# Reshaping a nanobody against a DUF2188 protein

The target was a DUF2188 domain-containing protein from an unclassified Phylenobacterium.

Target sequence (possibly a single domain): MADYALFSRGQIWTLHCSLGWVRGYSTRTDALEAMTLALKGDPSAAAARLLLQDETGLVTSPPPHAFLQPG

Starting nanobody, numbered sequentially rather than by an antibody scheme: QVQLVETGGGLVQPGGSLRLSCTASGFISINAFLTWYRQAPGKQRELVAVIPGSEGEANYTDSVRGRFTISRDNTKNMVYLQMNSLKPEDTAVYYCNVFGSSSWGQGTQVTVSS

The predicted pose of the binder on its target:
Amino acid sequence: MADYALFSRGQIWTLHCSLGWVRGYSTRTDALEAMTLALKGDPSAAAARLLLQDETGLVTSPPPHAFLQPG
Amino acid sequence: QVQLVETGGGLVQPGGSLRLSCTASGFISINAFLTWYRQAPGKQRELVAVIPGSEGEANYTDSVRGRFTISRDNTKNMVYLQMNSLKPEDTAVYYCNVFGSSSWGQGTQVTVSS
């Protein structure tokens, strides 16, 4: 089961997966898109914990449902 | 398996301070994200603070930013939460956790009441 953390580091956004990988993206939108694709490919995605830093530096933990719904 | 024990909770008046401690019984990687969560009666457990890796900067939810400080001591396997300017809405059981772990301690009760 994978959890995801998204944090700004300098000019890039790093997406951390609890399974051990980290990937960098030039925009927060691209990192969120990658996270969303990973969640959609994971049968355990409903149980994932998300730690997401916004562009103001605050962190939130929204449920994965926010990223798994159509639209 | 890492076992987590939270301590330092108690009763405090609004505006008061408490310092919570979290002790781990196993090794915690210096690269692990360490977190505090809280759960008020009748509500879901919510994130309070996160400290990414030993080189990362602490981050907070909007409700506690400026009042709470998370820190870690890797040599002692300890995580701390300094809570200042406490409000009644901070009343909850507080839990520390390691990113990626589904294992939770019993938590420590914080009650802020006038």
């Amino acid at each position: 089961m994978a959890d995801y953390a998204l944090f700004s580091r300098g000019q890039i956004w790093t997406l951390h997966c609890s399974l051990g990988w980290v990937r960098g993206y030039s925009t927060r939108t691209d990192a969120l898109e990658a996270m969303t694709l990973a969640l959609k490919g994971d049968p355990s995605a409903a149980a994932a914990r998300l730690l997401l830093q916004d562009e103001t530096g605050l962190v939130t933990s929204p449920p994965p449902h926010a990223f798994l719904q159509p639209g | 398996q890492v076992q987590l024990v939270e301590t330092g909770g108690g009763l405090v008046q609004p505006g008061g301070s408490l310092r919570l401690s979290c002790t781990a019984s196993g090794f915690i990687s210096i690269n692990a994200f360490l977190t505090w969560y809280r759960q008020a009666p009748g509500k879901q457990r919510e994130l309070v603070a996160v400290i990414p890796g030993s080189e990362g900067e602490a981050n907070y939810t909007d409700s506690v930013r400026g009042r709470f400080t998370i820190s870690r001591d890797n040599t002692k396997n300890m995580v701390y939460l300094q809570m200042n300017s406490l409000k009644p809405e901070d009343t909850a059981v507080y839990y520390c956790n390691v990113f990626g772990s589904s294992s939770w301690g019993q938590g420590t009760q914080v009650t802020v009441s006038s």

Every structure and outcome here was computed, and no affinity was measured.

## Mutant 1: N97L/F99I/G100R

In the nanobody's CDR3, N97 hydrogen-bonded to target R49, F99 lay against target D3, Y4, A5, S18 and L51, and G100 grazed the surface. As for binding, this mutant was predicted to hold the target more loosely than the parent sequence. It had no reliable pose, though leucine could not have kept asparagine's side-chain hydrogen bond.

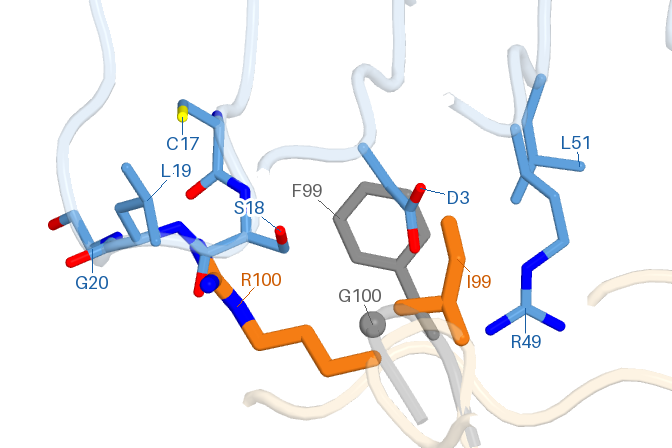
F99I/G100R laid onto the parent pose near target D3, S18 and R49, with old side chains gray, new ones orange and target residues blue. In every panel, a dashed line is a polar contact in that particular model; the discussion ignores those that don't recur across predictions.

## Mutant 2: F33T/G100R/S101I

F33 in CDR1 rested on target A5, F7 and H16, while G100 sat beside S101, whose backbone hydrogen-bonded to target R49. Predicted affinity came out far lower. The model could not place the binder confidently, but arginine at 100 might have crowded the loop or repelled target R49.

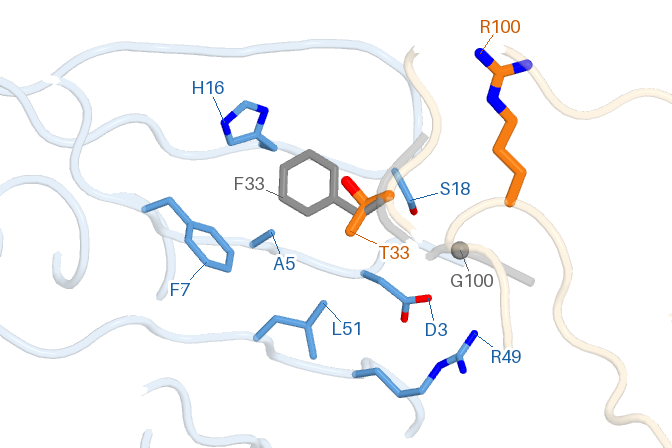
F33T/G100R laid onto the parent pose near target F7, H16 and R49.

## Mutant 3: F33Y/G100R/S101I

Next came the same CDR3 replacements, with tyrosine at the position facing target A5, F7 and H16. The combination badly hurt predicted binding and again left the pose uncertain. Keeping a ring at 33 was no rescue, which cast suspicion on the shared G100R/S101I pair.

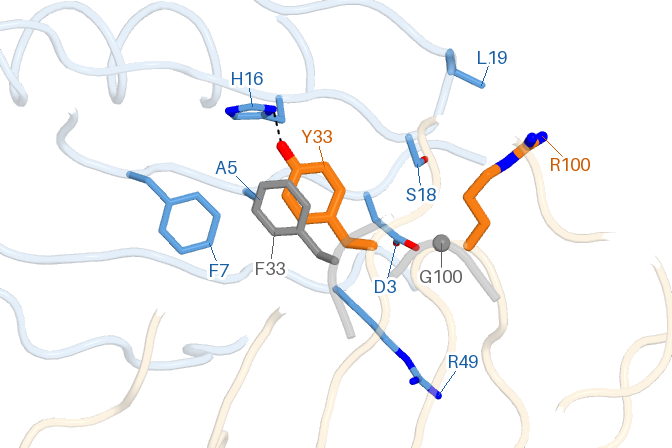
F33Y/G100R near target F7, H16 and R49.

## Mutant 4: F99S/G100H/S101E

These replacements covered F99's broad contact patch and the CDR3 stretch beside target R49. The modelled grip was looser than the parent's. No dependable pose emerged, but serine offered little of the nonpolar surface that phenylalanine had supplied.

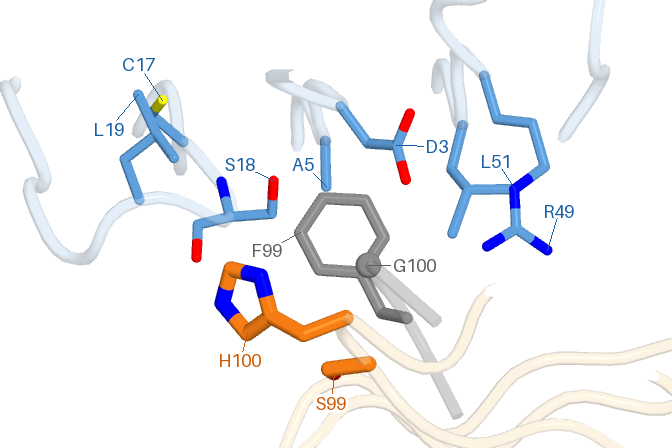
F99S/G100H laid onto the parent pose near target D3, S18 and L51.

## Mutant 5: P52A/N97D

P52 in CDR2 leaned on target F7, and N97 bonded to target R49. Affinity appeared lower in the prediction. Aspartate might seem a natural partner for arginine, but without a trustworthy pose there were no contacts to explain the decline.

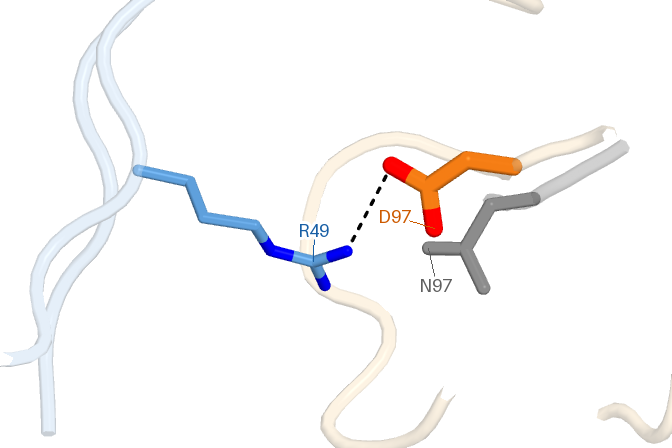
N97D beside target R49.

## Mutant 6: F33L/E57D/N59F

F33 touched target A5, F7 and H16. In CDR2, E57 had no lasting contact, while N59 met target F7 and V59 and hydrogen-bonded to the backbone of target G57. Together the replacements helped predicted binding, and this became the parent sequence.

F59 gave up the hydrogen bond but lay across target F7, Q53 and V59. L33 kept target F7 and H16, F99 also reached that histidine, and D57 stayed unengaged. A ring plausibly suited the greasy patch around target F7 and V59, though no single replacement could be credited.

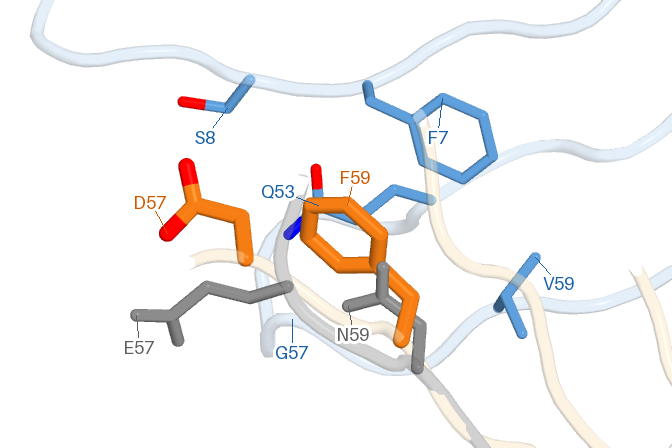
N59F/E57D near target F7, Q53, G57 and V59.

## Mutant 7: P52I/F59W

Both CDR2 residues touched target F7, with F59 also reaching target Q53 and V59. On binding, the prediction was a tighter hold, so both replacements were carried forward.

W59 kept the earlier contacts, reached target R9 and hydrogen-bonded to target Q53. I52 shifted to target R9, and the unchanged D57 formed a salt bridge with it. Tryptophan offers both a broad face and a hydrogen-bond donor, which may have suited this mixed surface.

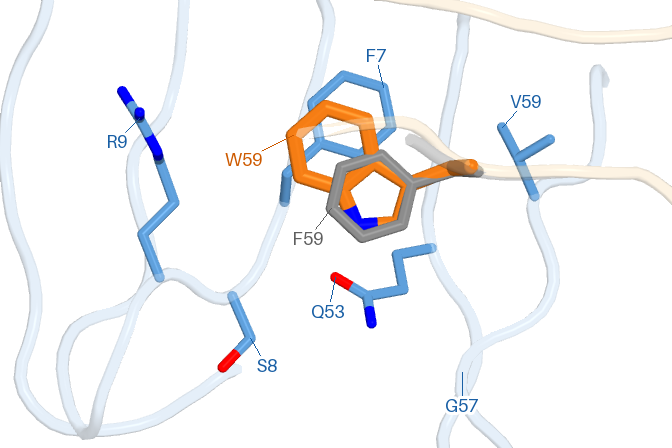
F59W near target F7, R9, Q53 and V59.

## Mutant 8: F99V/G100Y

F99 now spanned target D3, Y4, A5, H16, S18 and L51, with G100 only skimming the surface. The mutant's expected affinity was far below the parent's, and its placement was unresolved. Short, branched valine may have underfilled the patch, or tyrosine may have overfilled the space next door.

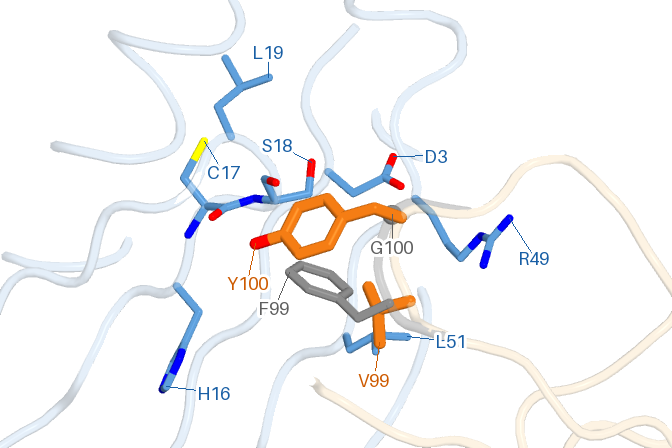
F99V/G100Y laid onto the parent pose near target D3, H16, S18 and R49.

## Mutant 9: L33I/S54G

Consider L33, which contacted target F7 and H16, and S54 in CDR2, which brushed target R9. Replacing them improved predicted binding and gave a new parent sequence.

I33 retained only target H16, G54 made no persistent contact, and I52 moved from target R9 to F7. These contacts did not clearly explain the gain, although glycine might have let CDR2 settle more comfortably.

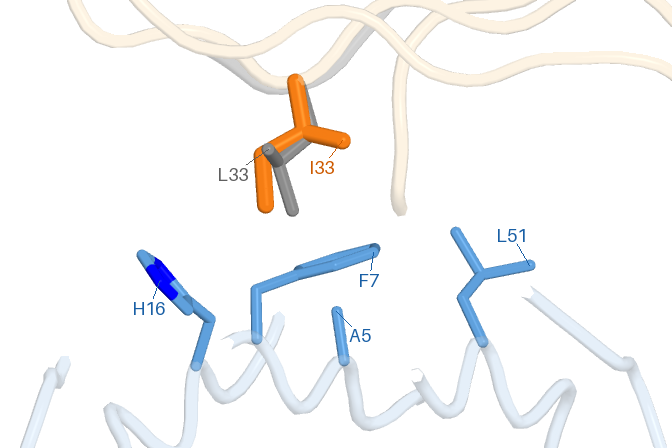
L33I near target A5, F7, H16 and L51.

## Mutant 10: V50W/S102N

V50 in CDR2 nestled against target F7 and V59, while S102 in CDR3 hardly met target R49. Here the predicted hold was much looser, with no convincing pose. Tryptophan was probably too bulky for a spot that valine already filled.

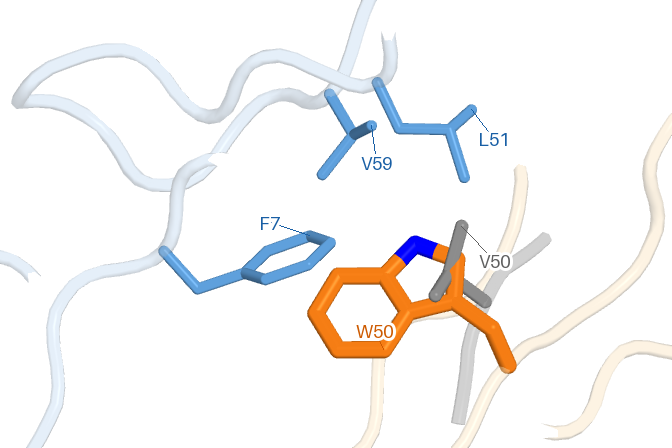
V50W near target F7, L51 and V59.

## Mutant 11: T35Y/E55Y/F99N

T35 in CDR1 grazed target L51. E55 in CDR2, originally paired with target R9, no longer had a regular partner, and F99's patch now included target C17. Computed affinity fell sharply, and the binder could not be placed reliably. Polar asparagine may have matched that patch poorly, or the added tyrosines may have got in the way.

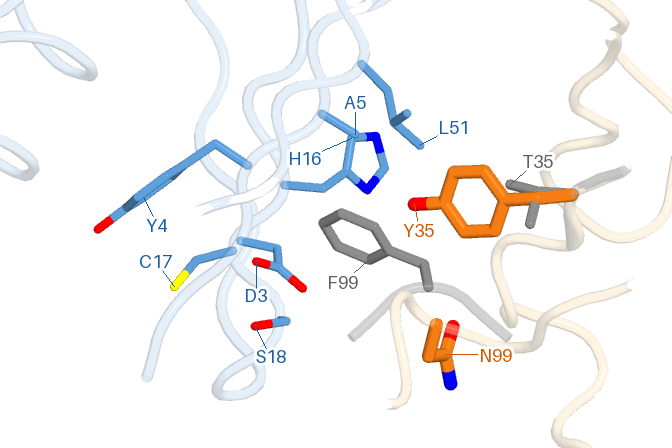
F99N/T35Y laid onto the parent pose near target A5, H16 and L51.

## Mutant 12: N97L/F99Y

This pair involved N97's bond to target R49 and F99's seat around target A5 and L51. It greatly hurt predicted binding.

The nanobody adopted a different pose, in which L97 had no stable contact and Y99 lay against target F7 and H16, hydrogen-bonding to the latter. Losing the bond to target R49, or having to accommodate a hydroxyl, could have unsettled the earlier arrangement.

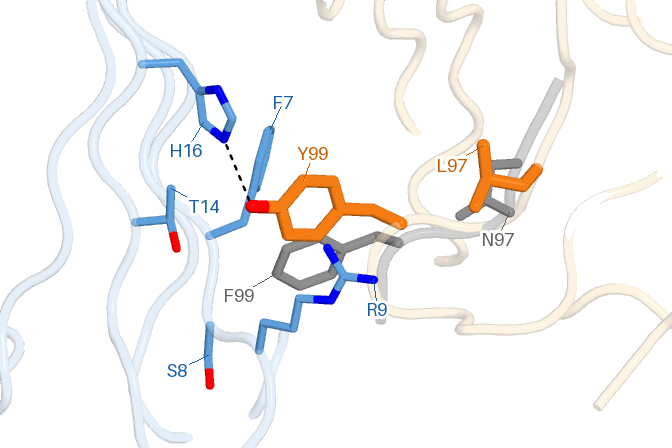
F99Y/N97L with the old binder laid onto the new pose, near target F7 and H16.

## Mutant 13: W59L/F99L

W59 covered target F7, Q53 and V59 and bonded to that glutamine, while F99 filled its broad patch. The mutant was predicted to bind about as well as the parent sequence, which was retained.

L59 covered the same residues without the hydrogen bond, and L99 touched only target D3 and L51. Meanwhile, V50 reached target L51 and G100's backbone bonded to target D3, perhaps compensating. Neither ring appeared essential when leucine stood in.

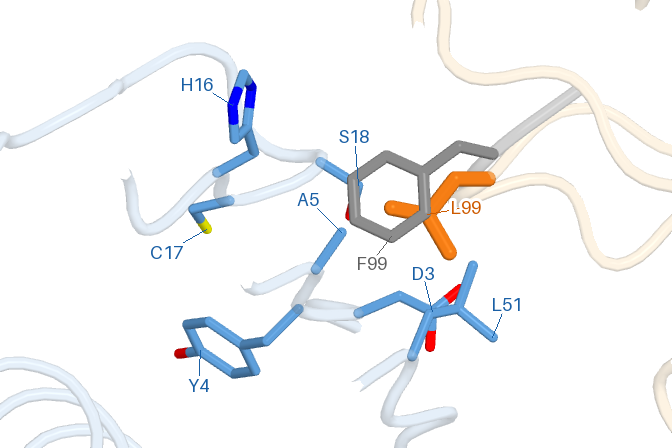
F99L near target D3, A5, H16 and L51.

## Mutant 14: N97M/G100E

N97 bonded to target R49, and G100 sat lightly against target D3, S18 and R49. Affinity seemed far lower by computation, and the pose was uncertain. Methionine could not replace asparagine's bond, and glutamate might have strained the loop or repelled target D3.

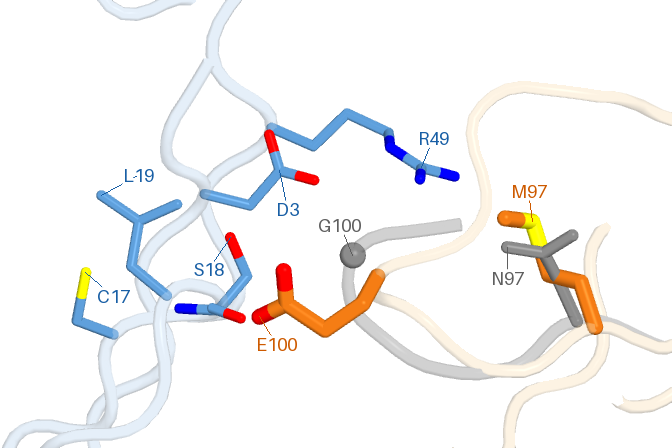
G100E/N97M laid onto the parent pose near target D3, S18 and R49.

## Mutant 15: D57K/N97H/F99H

Now take D57's salt bridge to target R9, N97's bond to target R49 and F99's patch. Changing all three did heavy damage to predicted binding. There was no dependable pose, but lysine would have put a positive charge beside target R9, and histidine was a more polar filling at 99.

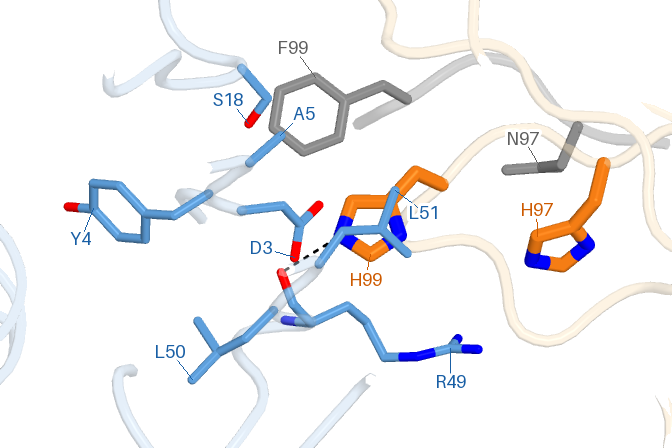
F99H/N97H near target D3, A5, R49 and L51.

## Mutant 16: V50S/F99Y

V50 met target F7 and V59, and F99 lay across target A5, L51 and their neighbors. The modelled hold was much looser, without a settled pose. Both replacements brought hydroxyls to largely nonpolar contacts, where shedding water may have cost more than it returned.

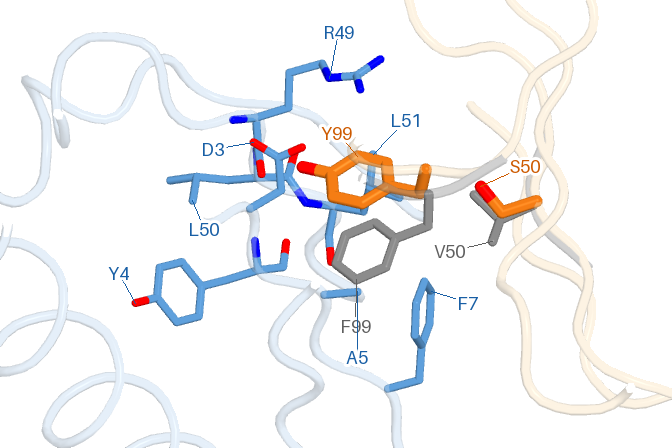
F99Y/V50S laid onto the parent pose near target A5, F7 and L51.

## Mutant 17: I33F/D57E/W59N

These replacements restored starting residues where I33 touched target H16, D57 paired with target R9, and W59 covered target F7, Q53 and V59. Predicted affinity was far below the parent's.

F33 regained target A5 and F7, and N59 recovered its bond to target G57 but lost target Q53. E57 only skimmed target S8 and R9, and F99 lost target H16 and C17. The missing salt bridge and thinner packing probably outweighed the recovered contacts.

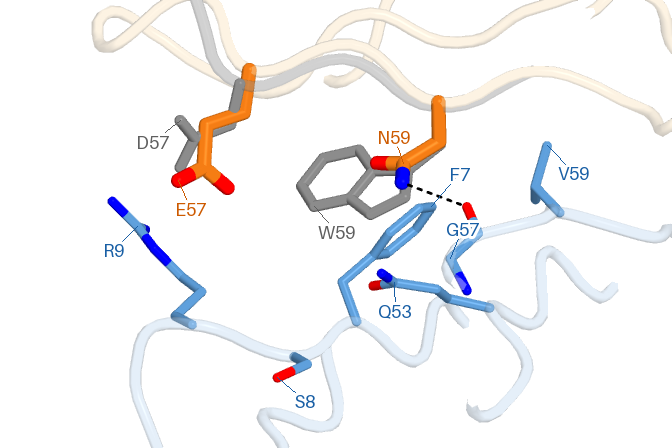
W59N/D57E near target F7, R9, Q53 and G57.

## Mutant 18: V98W/F99Y/S101W

Turning to CDR3, V98 brushed target R49 and S101's backbone bonded to it, with F99 in its patch between them. The replacements severely hurt predicted binding, and no reliable pose was found. So much added bulk may have kept the short loop from lying against the target.

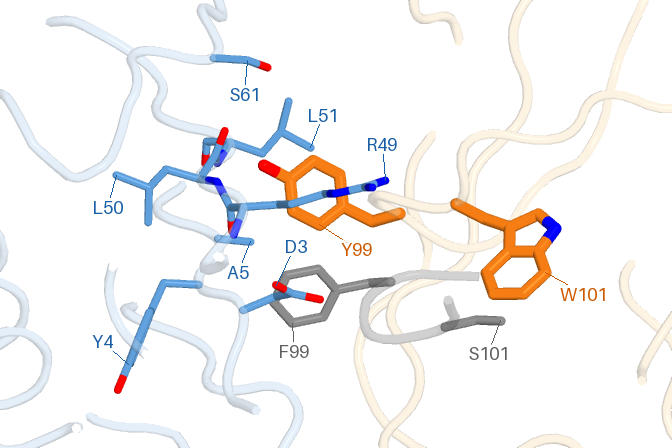
F99Y/S101W near target D3, R49 and L51.

## Mutant 19: I33F/F99W

I33 and F99 both touched target H16, at one edge of F99's patch. This mutant was expected to bind more loosely than the parent sequence.

W99 kept the whole patch, and F33 added target A5 and F7. V50 reached target L51, I52 traded target F7 for R9, and E55 formed a salt bridge with that arginine. The contacts did not account for the drop, though the larger rings may have crowded each other.

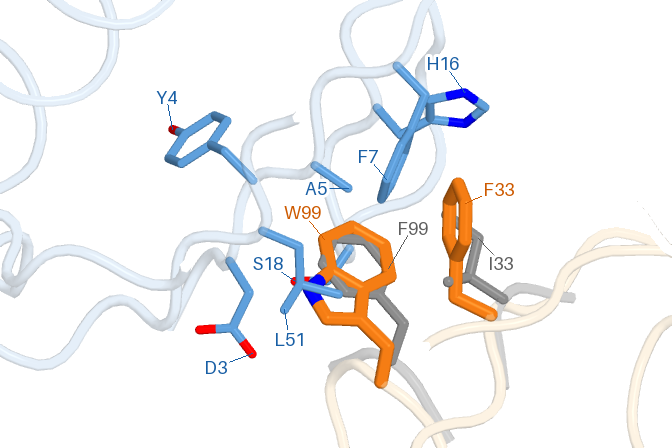
F99W/I33F near target A5, F7, H16 and L51.

## What this target wants

The best design was mutant 9, carrying F33I/P52I/S54G/E57D/N59W, with a confident modelled interface and far better predicted binding than the start.

Final sequence: QVQLVETGGGLVQPGGSLRLSCTASGFISINAILTWYRQAPGKQRELVAVIIGGEGDAWYTDSVRGRFTISRDNTKNMVYLQMNSLKPEDTAVYYCNVFGSSSWGQGTQVTVSS

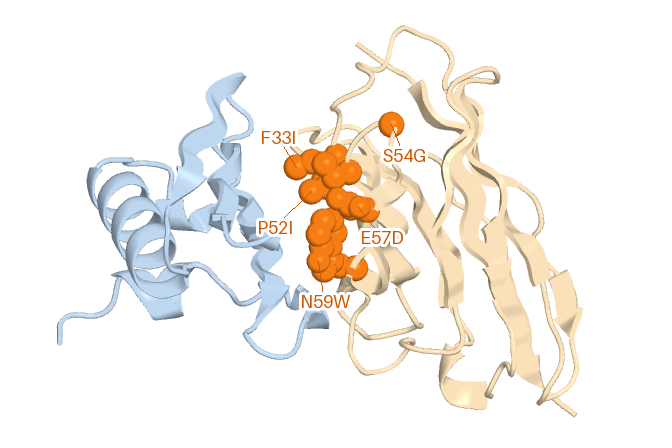
The final complex, with the target pale blue, the binder pale orange and side chains that differ from the start as orange spheres.

The predictions favored nonpolar cover for the target's strands. Binder V50, I52 and W59 gathered around target F7, I33 met target H16, and F99 spread over the patch around target A5 and L51. Leucines at 59 and 99 were tolerated together, while aliphatic residues at 33 appeared in better designs than rings did.

Polar contacts framed that core, with binder D57 paired to target R9, and N97 and the S101 backbone bonded to target R49. The framework, never varied, contributed too: Y60 made a backbone hydrogen bond to target V59, L47 and T61 also touched that valine, and D62 and R65 rested on target L58.

Because replacements always came in groups, the cautions are inferences. The predictions favored keeping N97 and G100, and avoiding polar side chains at 99 (tyrosine included), a much larger or polar residue at 50, a positive charge at 57 and extra bulk in CDR3.